A binder for this site on an AraC family transcriptional regulator from Eubacteriales faces a mixed chemical problem. Leucine, proline and alanine offer nonpolar surface, but they lie among serines, asparagine and charged side chains that give up favorable contacts with water when covered. All effects on binding described here, like the structures themselves, were computed and not measured.

Target sequence: MQKGACSNMDETFMKARAYLAQNYSDPELSLTDLCHYLGFSCSYFSTLFKQKTGLNYSHYITSLRLEQAARLLTDTDDTALSIGYQVGYSAPNYFSRAFKKFYGISPSRYREQNRVPTV

Starting minibinder: SSFLRSIYRTFRREARRRPRSRRADILSDAVVEGAFEQGVQDSRLLNRLIERANRDPEGFVRLLARAA

The predicted pose of the binder on its target:
């Protein structure tokens, strides 16, 4: 059955984004998991994912995790170590390196630069 | 060791520059920076040091100071 391609594909990517937003904190989350959830082969879906989002899966999930880490650094008093685990990194040194690559500064310096001091 | 001395040097410099940052966070940054400078790639060691810095930052500073 042919469906309205734009409408159905938009709904599919809404489901994809929701699934990733709910599961990014699992360090084992994979494109295969996403494809299984959606009912697609990975070869087919990986191409569509890049076309639709502008990023391959790896870059998309990295951006999602590190953007959430930045929000947690601003919004909470959690340590950078805890935040790395919360956003899906399996080792604190990998989180620290990835964060610095993405933002240009360490997590703790990001917090210092972007946090309003409490009285 | 040169690795621990590098961590301690970075910590002393950054603690002076960043008075509002937590000691544990400055120590964690110093471990990562020292590892890059000294070519240390042992992830289990780095994770243990970062965890120790968060668990007992004052004790870790004393350990670094003895090694310096």
């Amino acid at each position: 059955m042919q469906k309205g391609a734009c409408s159905n594909m938009d709904e599919t990517f809404m489901k994809a984004r929701a699934y990733l937003a709910q599961n990014y904190s699992d360090p084992e989350l994979s494109l295969t998991d996403l494809c299984h959830y959606l009912g697609f082969s990975c070869s087919y879906f990986s191409t569509l994912f890049k076309q639709k989002t502008g990023l391959n899966y790896s870059h998309y999930i990295t951006s999602l995790r590190l953007e959430q880490a930045a929000r947690l650094l601003t919004d909470t008093d959690d340590t950078a170590l805890s935040i790395g685990y919360q956003v899906g990194y399996s080792a604190p040194n990998y989180f620290s390196r990835a964060f610095k690559k993405f933002y240009g500064i360490s997590p703790s310096r990001y917090r210092e630069q972007n946090r309003v001091p409490t009285v | 060791s040169s690795f621990l001395r590098s961590i301690y040097r970075t910590f002393r410099r950054e603690a002076r520059r960043r008075p509002r940052s937590r000691r544990a966070d400055i120590l964690s940054d110093a471990v990562v920076e020292g590892a890059f400078e000294q070519g240390v790639q042992d992830s289990r060691l780095l994770n243990r040091l970062i965890e120790r810095a968060n668990r007992d930052p004052e004790g870790f500073v004393r350990l670094l100071a003895r090694a310096a």

In the starting model, the binder's first helix, the following loop and the second helix made polar contacts around target Ser108, Arg109, Arg111 and Glu112. Its third helix lay against target Leu81, Tyr85, Pro92 and Asn93. Each candidate was made from, and compared with, the best design so far, called the template.

## Candidate 1

R20L/I50Y changed binder Arg20, a loop residue without a steady partner, and Ile50, which rested on target Pro92 and Asn93 from the third helix. The candidate ranked lower and was dropped. It could not be placed reliably on the target. Tyrosine may have been too bulky, though the loop edit could also have been responsible.

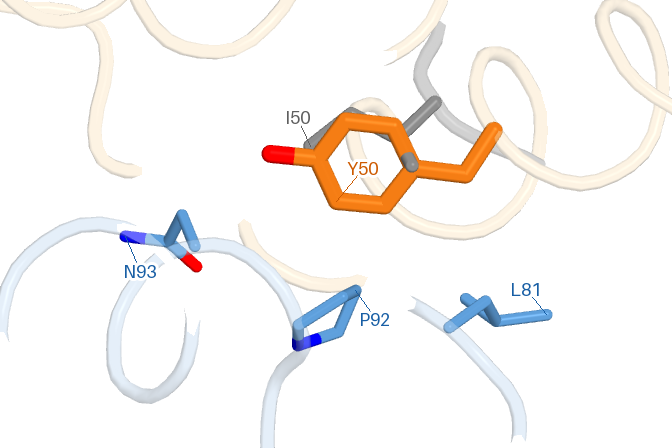
I50Y near target Leu81, Pro92 and Asn93, with the old side chain gray, the new one orange and target residues blue. Throughout, dashed lines are the polar contacts of just the one model drawn; the discussion ignores those that don't recur across predictions.

## Candidate 2

N54D put a negative charge on the third helix, where binder Asn54 lay against target Leu81. Predicted affinity decreased, and the starting design remained the template. The binding geometry became uncertain, perhaps because a carboxylate is costlier than a neutral amide to shield from water beside leucine.

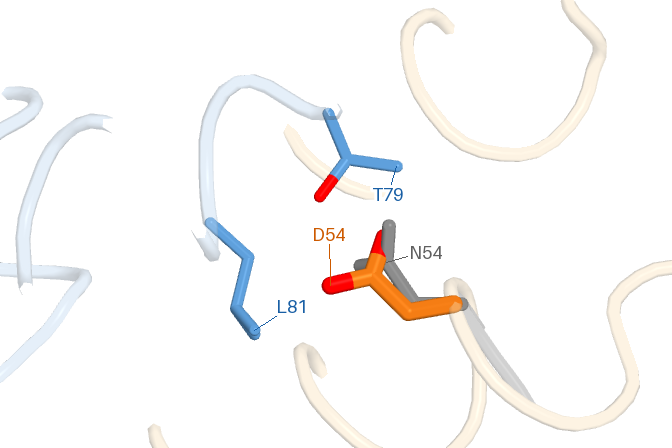
N54D laid onto the template's pose, near target Thr79 and Leu81.

## Candidate 3

S21G/F36E replaced binder Ser21, which hydrogen-bonded to target Glu112 from the loop, and Phe36, a second-helix residue with no consistent contact. The modelled interface improved greatly, making this the template. Gly21 only grazed target Glu112, while Glu36 came just within reach of target Arg97 and Lys100. An acid plausibly suited that basic patch, and glycine may have relaxed the loop, but their contributions were not separated.

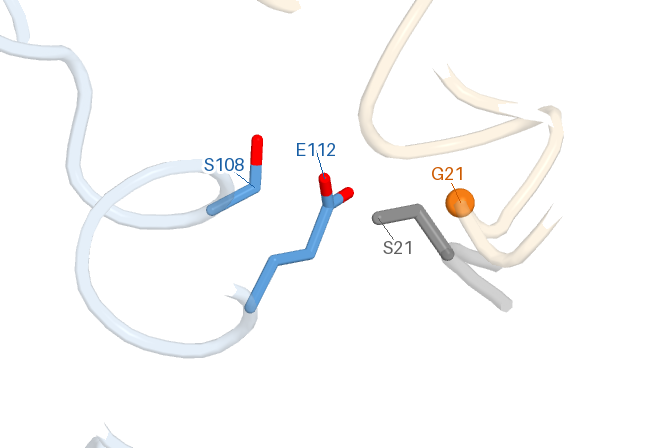
S21G near target Ser108 and Glu112.

## Candidate 4

E36V/L46M altered binder Glu36, at the fringe of target Arg97 and Lys100, and Leu46, which leaned on target Asn93 from the third helix. This pair ranked lower and was discarded. Met46 kept the Asn93 contact and Val36 brushed Arg97, so lost charge attraction was a plausible, though unisolated, cause.

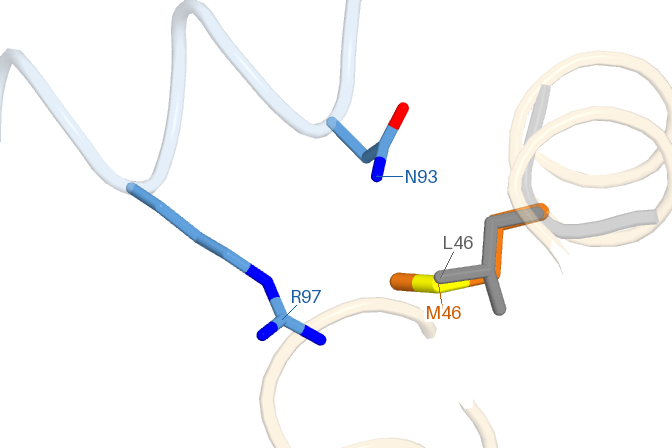
L46M near target Asn93 and Arg97.

## Candidate 5

In E14W/N47M, the residues replaced were binder Glu14, salt-bridged to target Arg109 from the first helix, and Asn47, set against target Pro92 from the third. Predicted affinity decreased sharply, and neither edit was kept. No dependable complex emerged. Losing either the charge pair or the compact amide might have unsettled it.

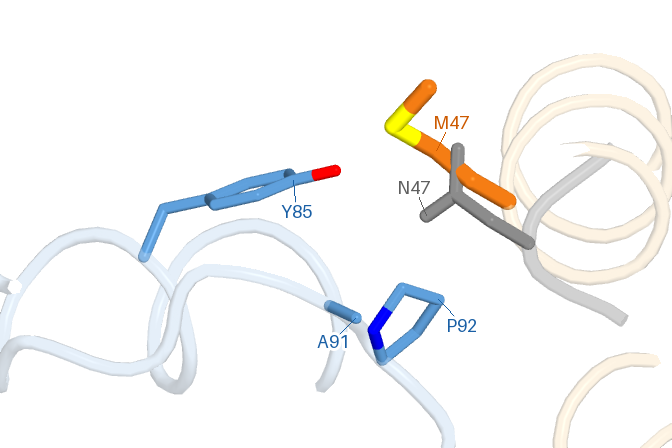
N47M near target Tyr85, Ala91 and Pro92.

## Candidate 6

E14T/E36I/N47L exchanged binder Glu14, the partner of target Arg109; Glu36, near target Arg97 and Lys100; and Asn47, on target Pro92. The modelled interaction got much weaker, so the template stood. Placement was again unreliable. Removing acids that faced basic residues offered one explanation, and making position 47 nonpolar another.

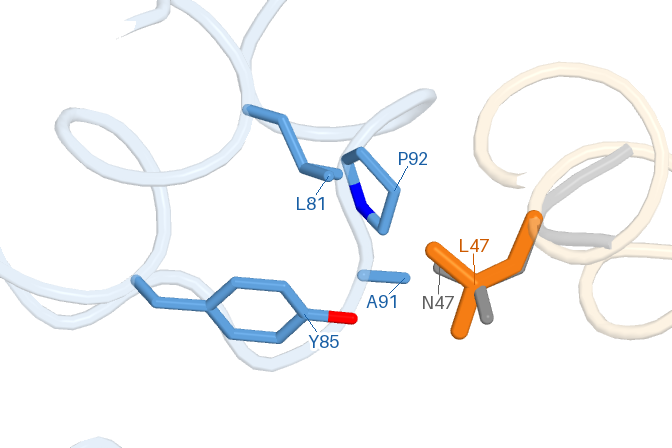
N47L laid onto the template's pose, near target Leu81, Tyr85, Ala91 and Pro92.

## Candidate 7

E14K/N47Y reversed the charge of binder Glu14 opposite target Arg109 and enlarged Asn47 beside target Pro92. The candidate ranked far lower and was set aside, with no trustworthy binding geometry. Lysine could have repelled the arginine, and tyrosine could have crowded the proline. Because positions 14 and 47 always changed together, their importance could not be disentangled.

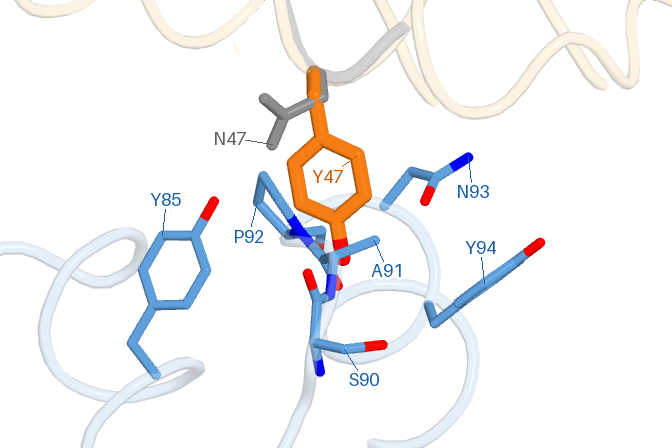
N47Y laid onto the template's pose, near target Tyr85, Ser90, Ala91, Pro92, Asn93 and Tyr94.

## Candidate 8

N54D returned, now on the template carrying Gly21 and Glu36, where binder Asn54 still touched target Leu81. The modelled interface deteriorated, and asparagine stayed. Asp54 retained the Leu81 contact and hydrogen-bonded to target Thr79, but that bond apparently did not repay the cost of placing charge against leucine.

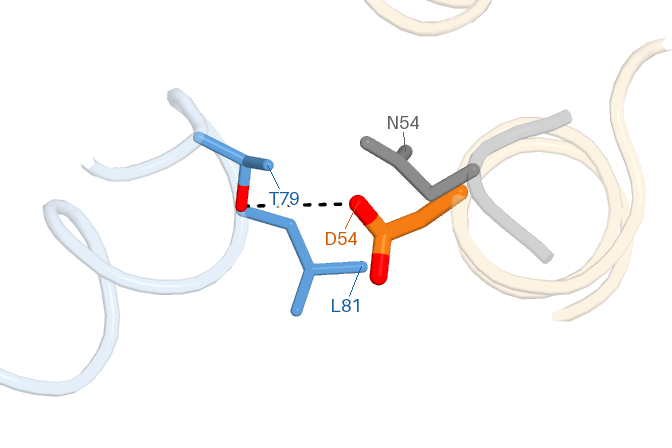
N54D near target Thr79 and Leu81.

## Candidate 9

E51V removed an acid from the third helix, where binder Glu51 now only skimmed target Leu81 and Tyr85. Predicted affinity increased, and the edit entered the template. Val51 had no lasting contact, although binder Asn47 regained packing on target Ala91. The benefit probably came from removing a poorly paired charge near nonpolar surface.

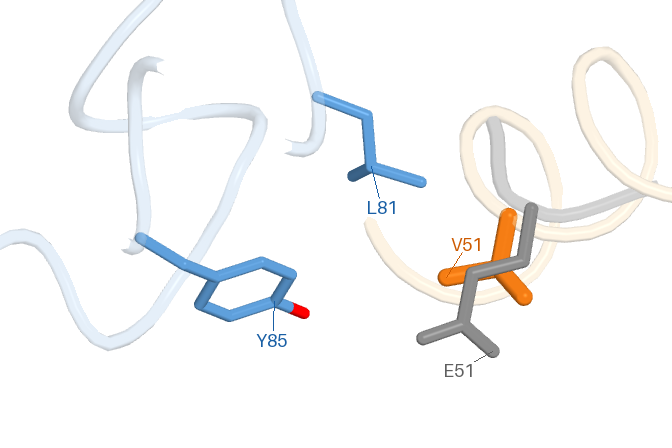
E51V near target Leu81 and Tyr85.

## Candidate 10

L46I shifted the side-chain branch of binder Leu46, which rested on target Asn93. The ranking was essentially unchanged, so leucine was retained. Ile46 made the same contact, suggesting some tolerance of shape. A salt bridge that the template had formed between binder Glu36 and target Lys100 disappeared, as did binder Asn47's packing on target Ala91, without evident cost.

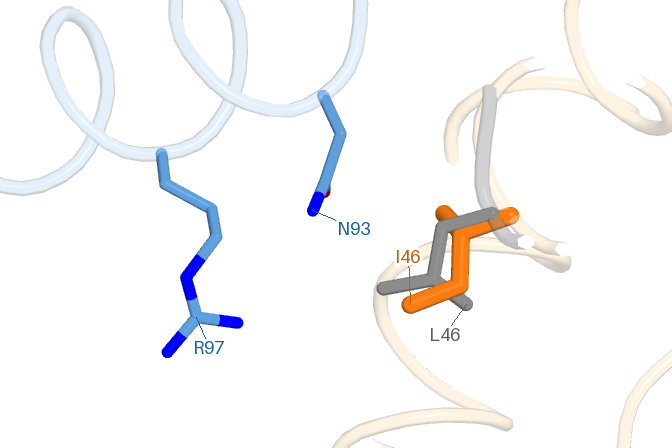
L46I near target Asn93 and Arg97.

## Candidate 11

I50L swapped binder Ile50, lying on target Pro92 and Asn93, for its isomer. Predicted affinity held about level, and the template was unchanged. Leu50 covered the same residues, so similar size and nonpolar character seemed sufficient.

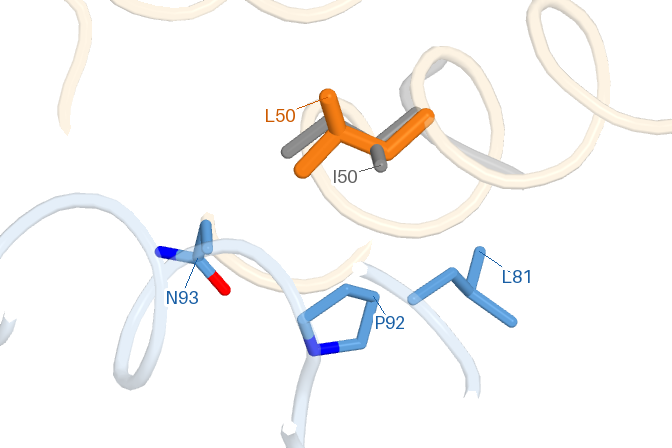
I50L near target Leu81, Pro92 and Asn93.

## Candidate 12

S28Y/G34A/V51Q changed binder Ser28 and Gly34 in the second helix and Val51 in the third, none of which consistently touched the target. This candidate was expected to be a much stronger binder and became the template.

Tyr28 nestled against target Ala80, Leu81, Pro92 and Ser96 and hydrogen-bonded to the Pro92 backbone. Gln51 hydrogen-bonded to target Tyr85 without restoring a charge. Ala34 made no steady contact but may have stabilized its helix. Elsewhere, binder Asp25 gained bonds to target Arg111 and the Ala80 backbone, and binder Val32 met target Ser96. Tyrosine, combining a broad ring with a polar tip, was the most conspicuous addition, but no edit was tested alone.

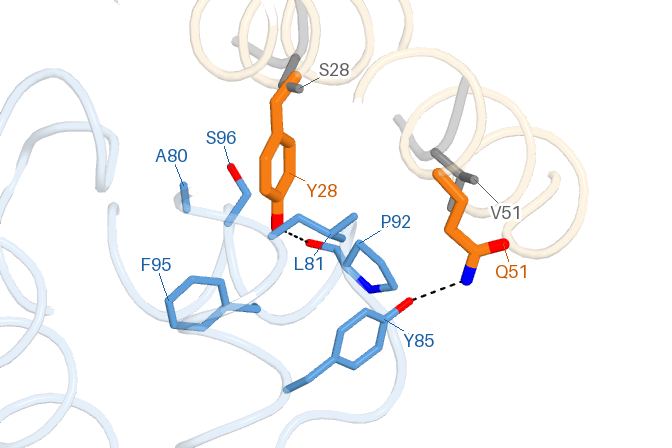
S28Y and V51Q near target Ala80, Leu81, Tyr85, Pro92, Phe95 and Ser96.

## Candidate 13

G21N/D29N/N54R replaced binder Gly21, at the edge of target Glu112; Asp29, hydrogen-bonded to target Ser106 and Ser108 from the second helix; and Asn54, now touching target Leu81 and hydrogen-bonded to Thr79. The modelled interaction got far weaker, and the edits were rejected. Asn21 had no steady partner, Asn29 merely rested on Ser106, and Arg54 kept only Leu81. The lost hydrogen bonds probably mattered, and charge may again have suited position 54 poorly.

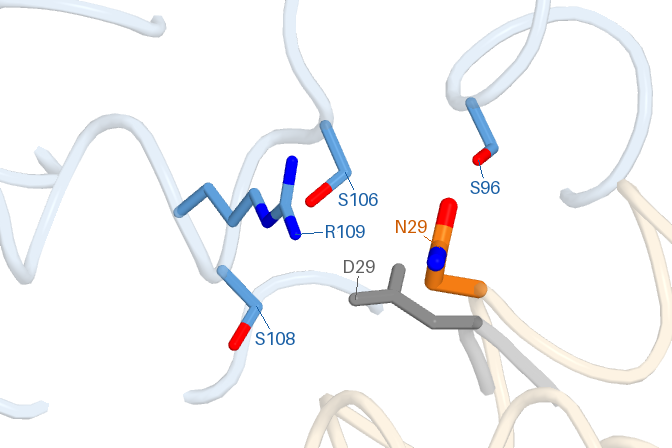
D29N near target Ser96, Ser106, Ser108 and Arg109.

## Candidate 14

R18Y/R22I/V32N changed both loop arginines at positions 18 and 22, along with binder Val32, which lay on target Ser96. Arg18 had hydrogen-bonded to target Ser108, lain along Arg109 and paired with Glu112. Arg22 had touched target Thr79 and bonded to the Asp77 backbone. Predicted affinity decreased steeply, leaving the template in place. Tyr18 only packed against target Glu112 and Ile22 against target Arg111, while Asn32 stayed on Ser96. Relieving repulsion from the target's arginines apparently could not offset the lost polar bonds.

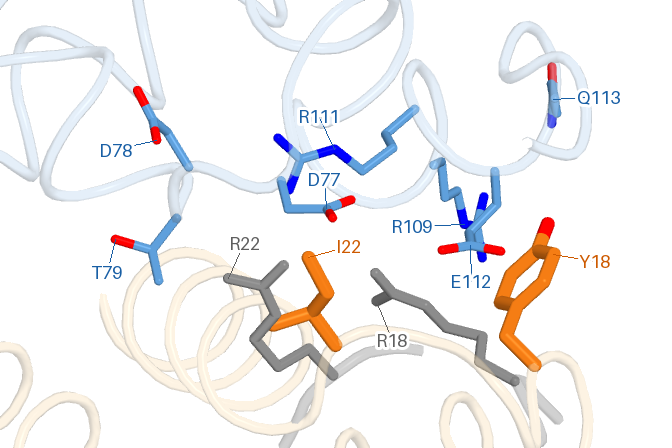
R18Y and R22I near target Asp77, Asp78, Thr79, Arg109, Arg111, Glu112 and Gln113.

## Candidate 15

R18K/E36I substituted binder Arg18, bonded to target Ser108 and Glu112, and Glu36, by now salt-bridged to target Arg97 and Lys100. The result ranked much lower and was not adopted. Lys18 touched target Arg109 and Glu112 but reproduced neither bond, and Ile36 just brushed Arg97. Lysine may have lacked the reach and hydrogen-bonding geometry of arginine, although losing the acid could also explain the drop.

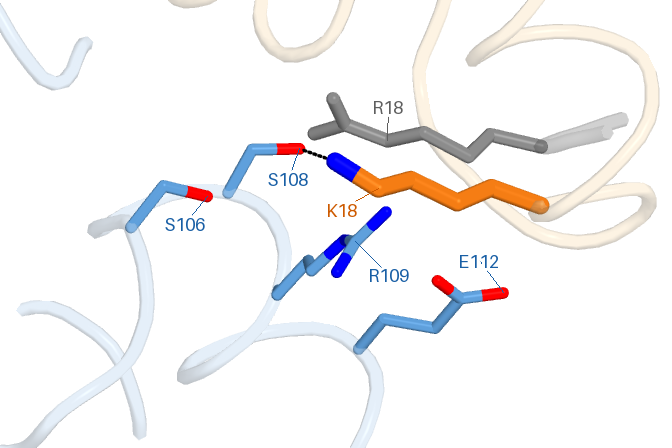
R18K near target Ser106, Ser108, Arg109 and Glu112.

## Candidate 16

R18I/D29S/A35V altered binder Arg18, with its bonds to target Ser108 and Glu112; Asp29, bonded to target Ser106 and Ser108; and Ala35, marginally touching target Arg97. The modelled interface deteriorated severely, and the template was kept. Ile18 packed against target Ser108, Arg109 and Glu112, Ser29 scarcely reached the serines, and Val35 remained peripheral. Nonpolar contact seemed a poor substitute for this polar network.

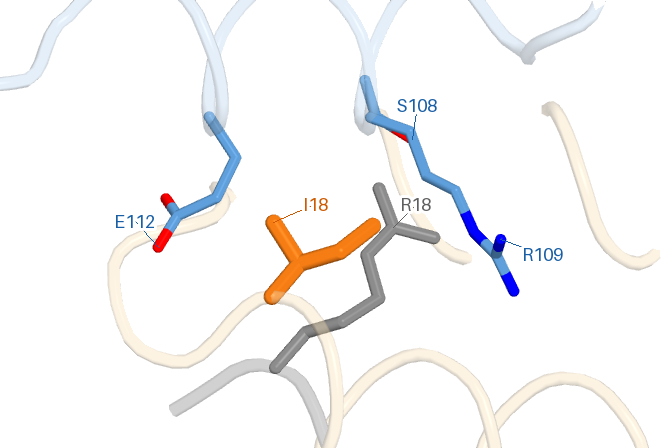
R18I near target Ser108, Arg109 and Glu112.

## The resulting design

Candidate 12 was the best overall. Carrying S21G/S28Y/G34A/F36E/E51Q, it ranked far higher than the starting design, with a confidently predicted interface.

Final sequence: SSFLRSIYRTFRREARRRPRGRRADILYDAVVEAAEEQGVQDSRLLNRLIQRANRDPEGFVRLLARAA

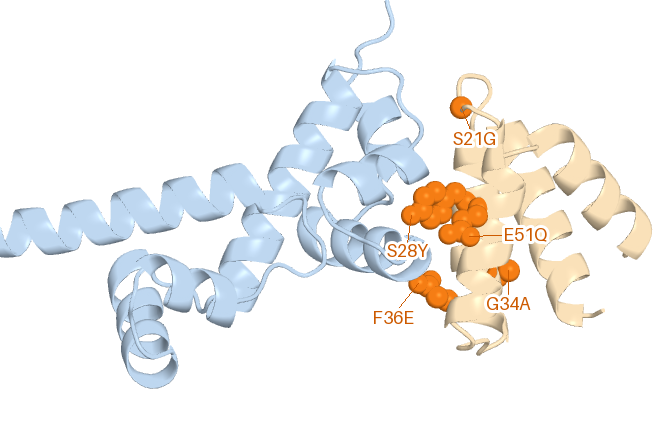
The final complex, with the target pale blue, the binder pale orange and side chains that differ from the start as orange spheres.

The predictions favored nonpolar cover around target Leu81 and Pro92, with tyrosine at binder position 28 and isoleucine or leucine at 50. Leucine or isoleucine served at 46, against target Asn93. The neighboring binder residues were best left uncharged, with Asn47 by target Pro92, Gln51 by Tyr85 and Asn54 by Thr79 and Leu81.

Across the polar surface, the models favored specific partners: binder Glu14 for target Arg109, Asp25 for Arg111, Glu36 for Arg97 and Lys100, and Asp29 for Ser106 and Ser108. In the loop they favored Gly21, with Arg18 reaching target Ser108 and Glu112 and Arg22 reaching the target Asp77 backbone. Most of these preferences came from combined edits, and Asp25 was never varied.

The clearest single-edit lesson was to avoid acids at binder positions 51 and 54, near target Leu81. More tentatively, the predictions discouraged larger or nonpolar residues at 47, tyrosine at 50, and giving up the binder's paired charges, even by exchanging Arg18 for lysine.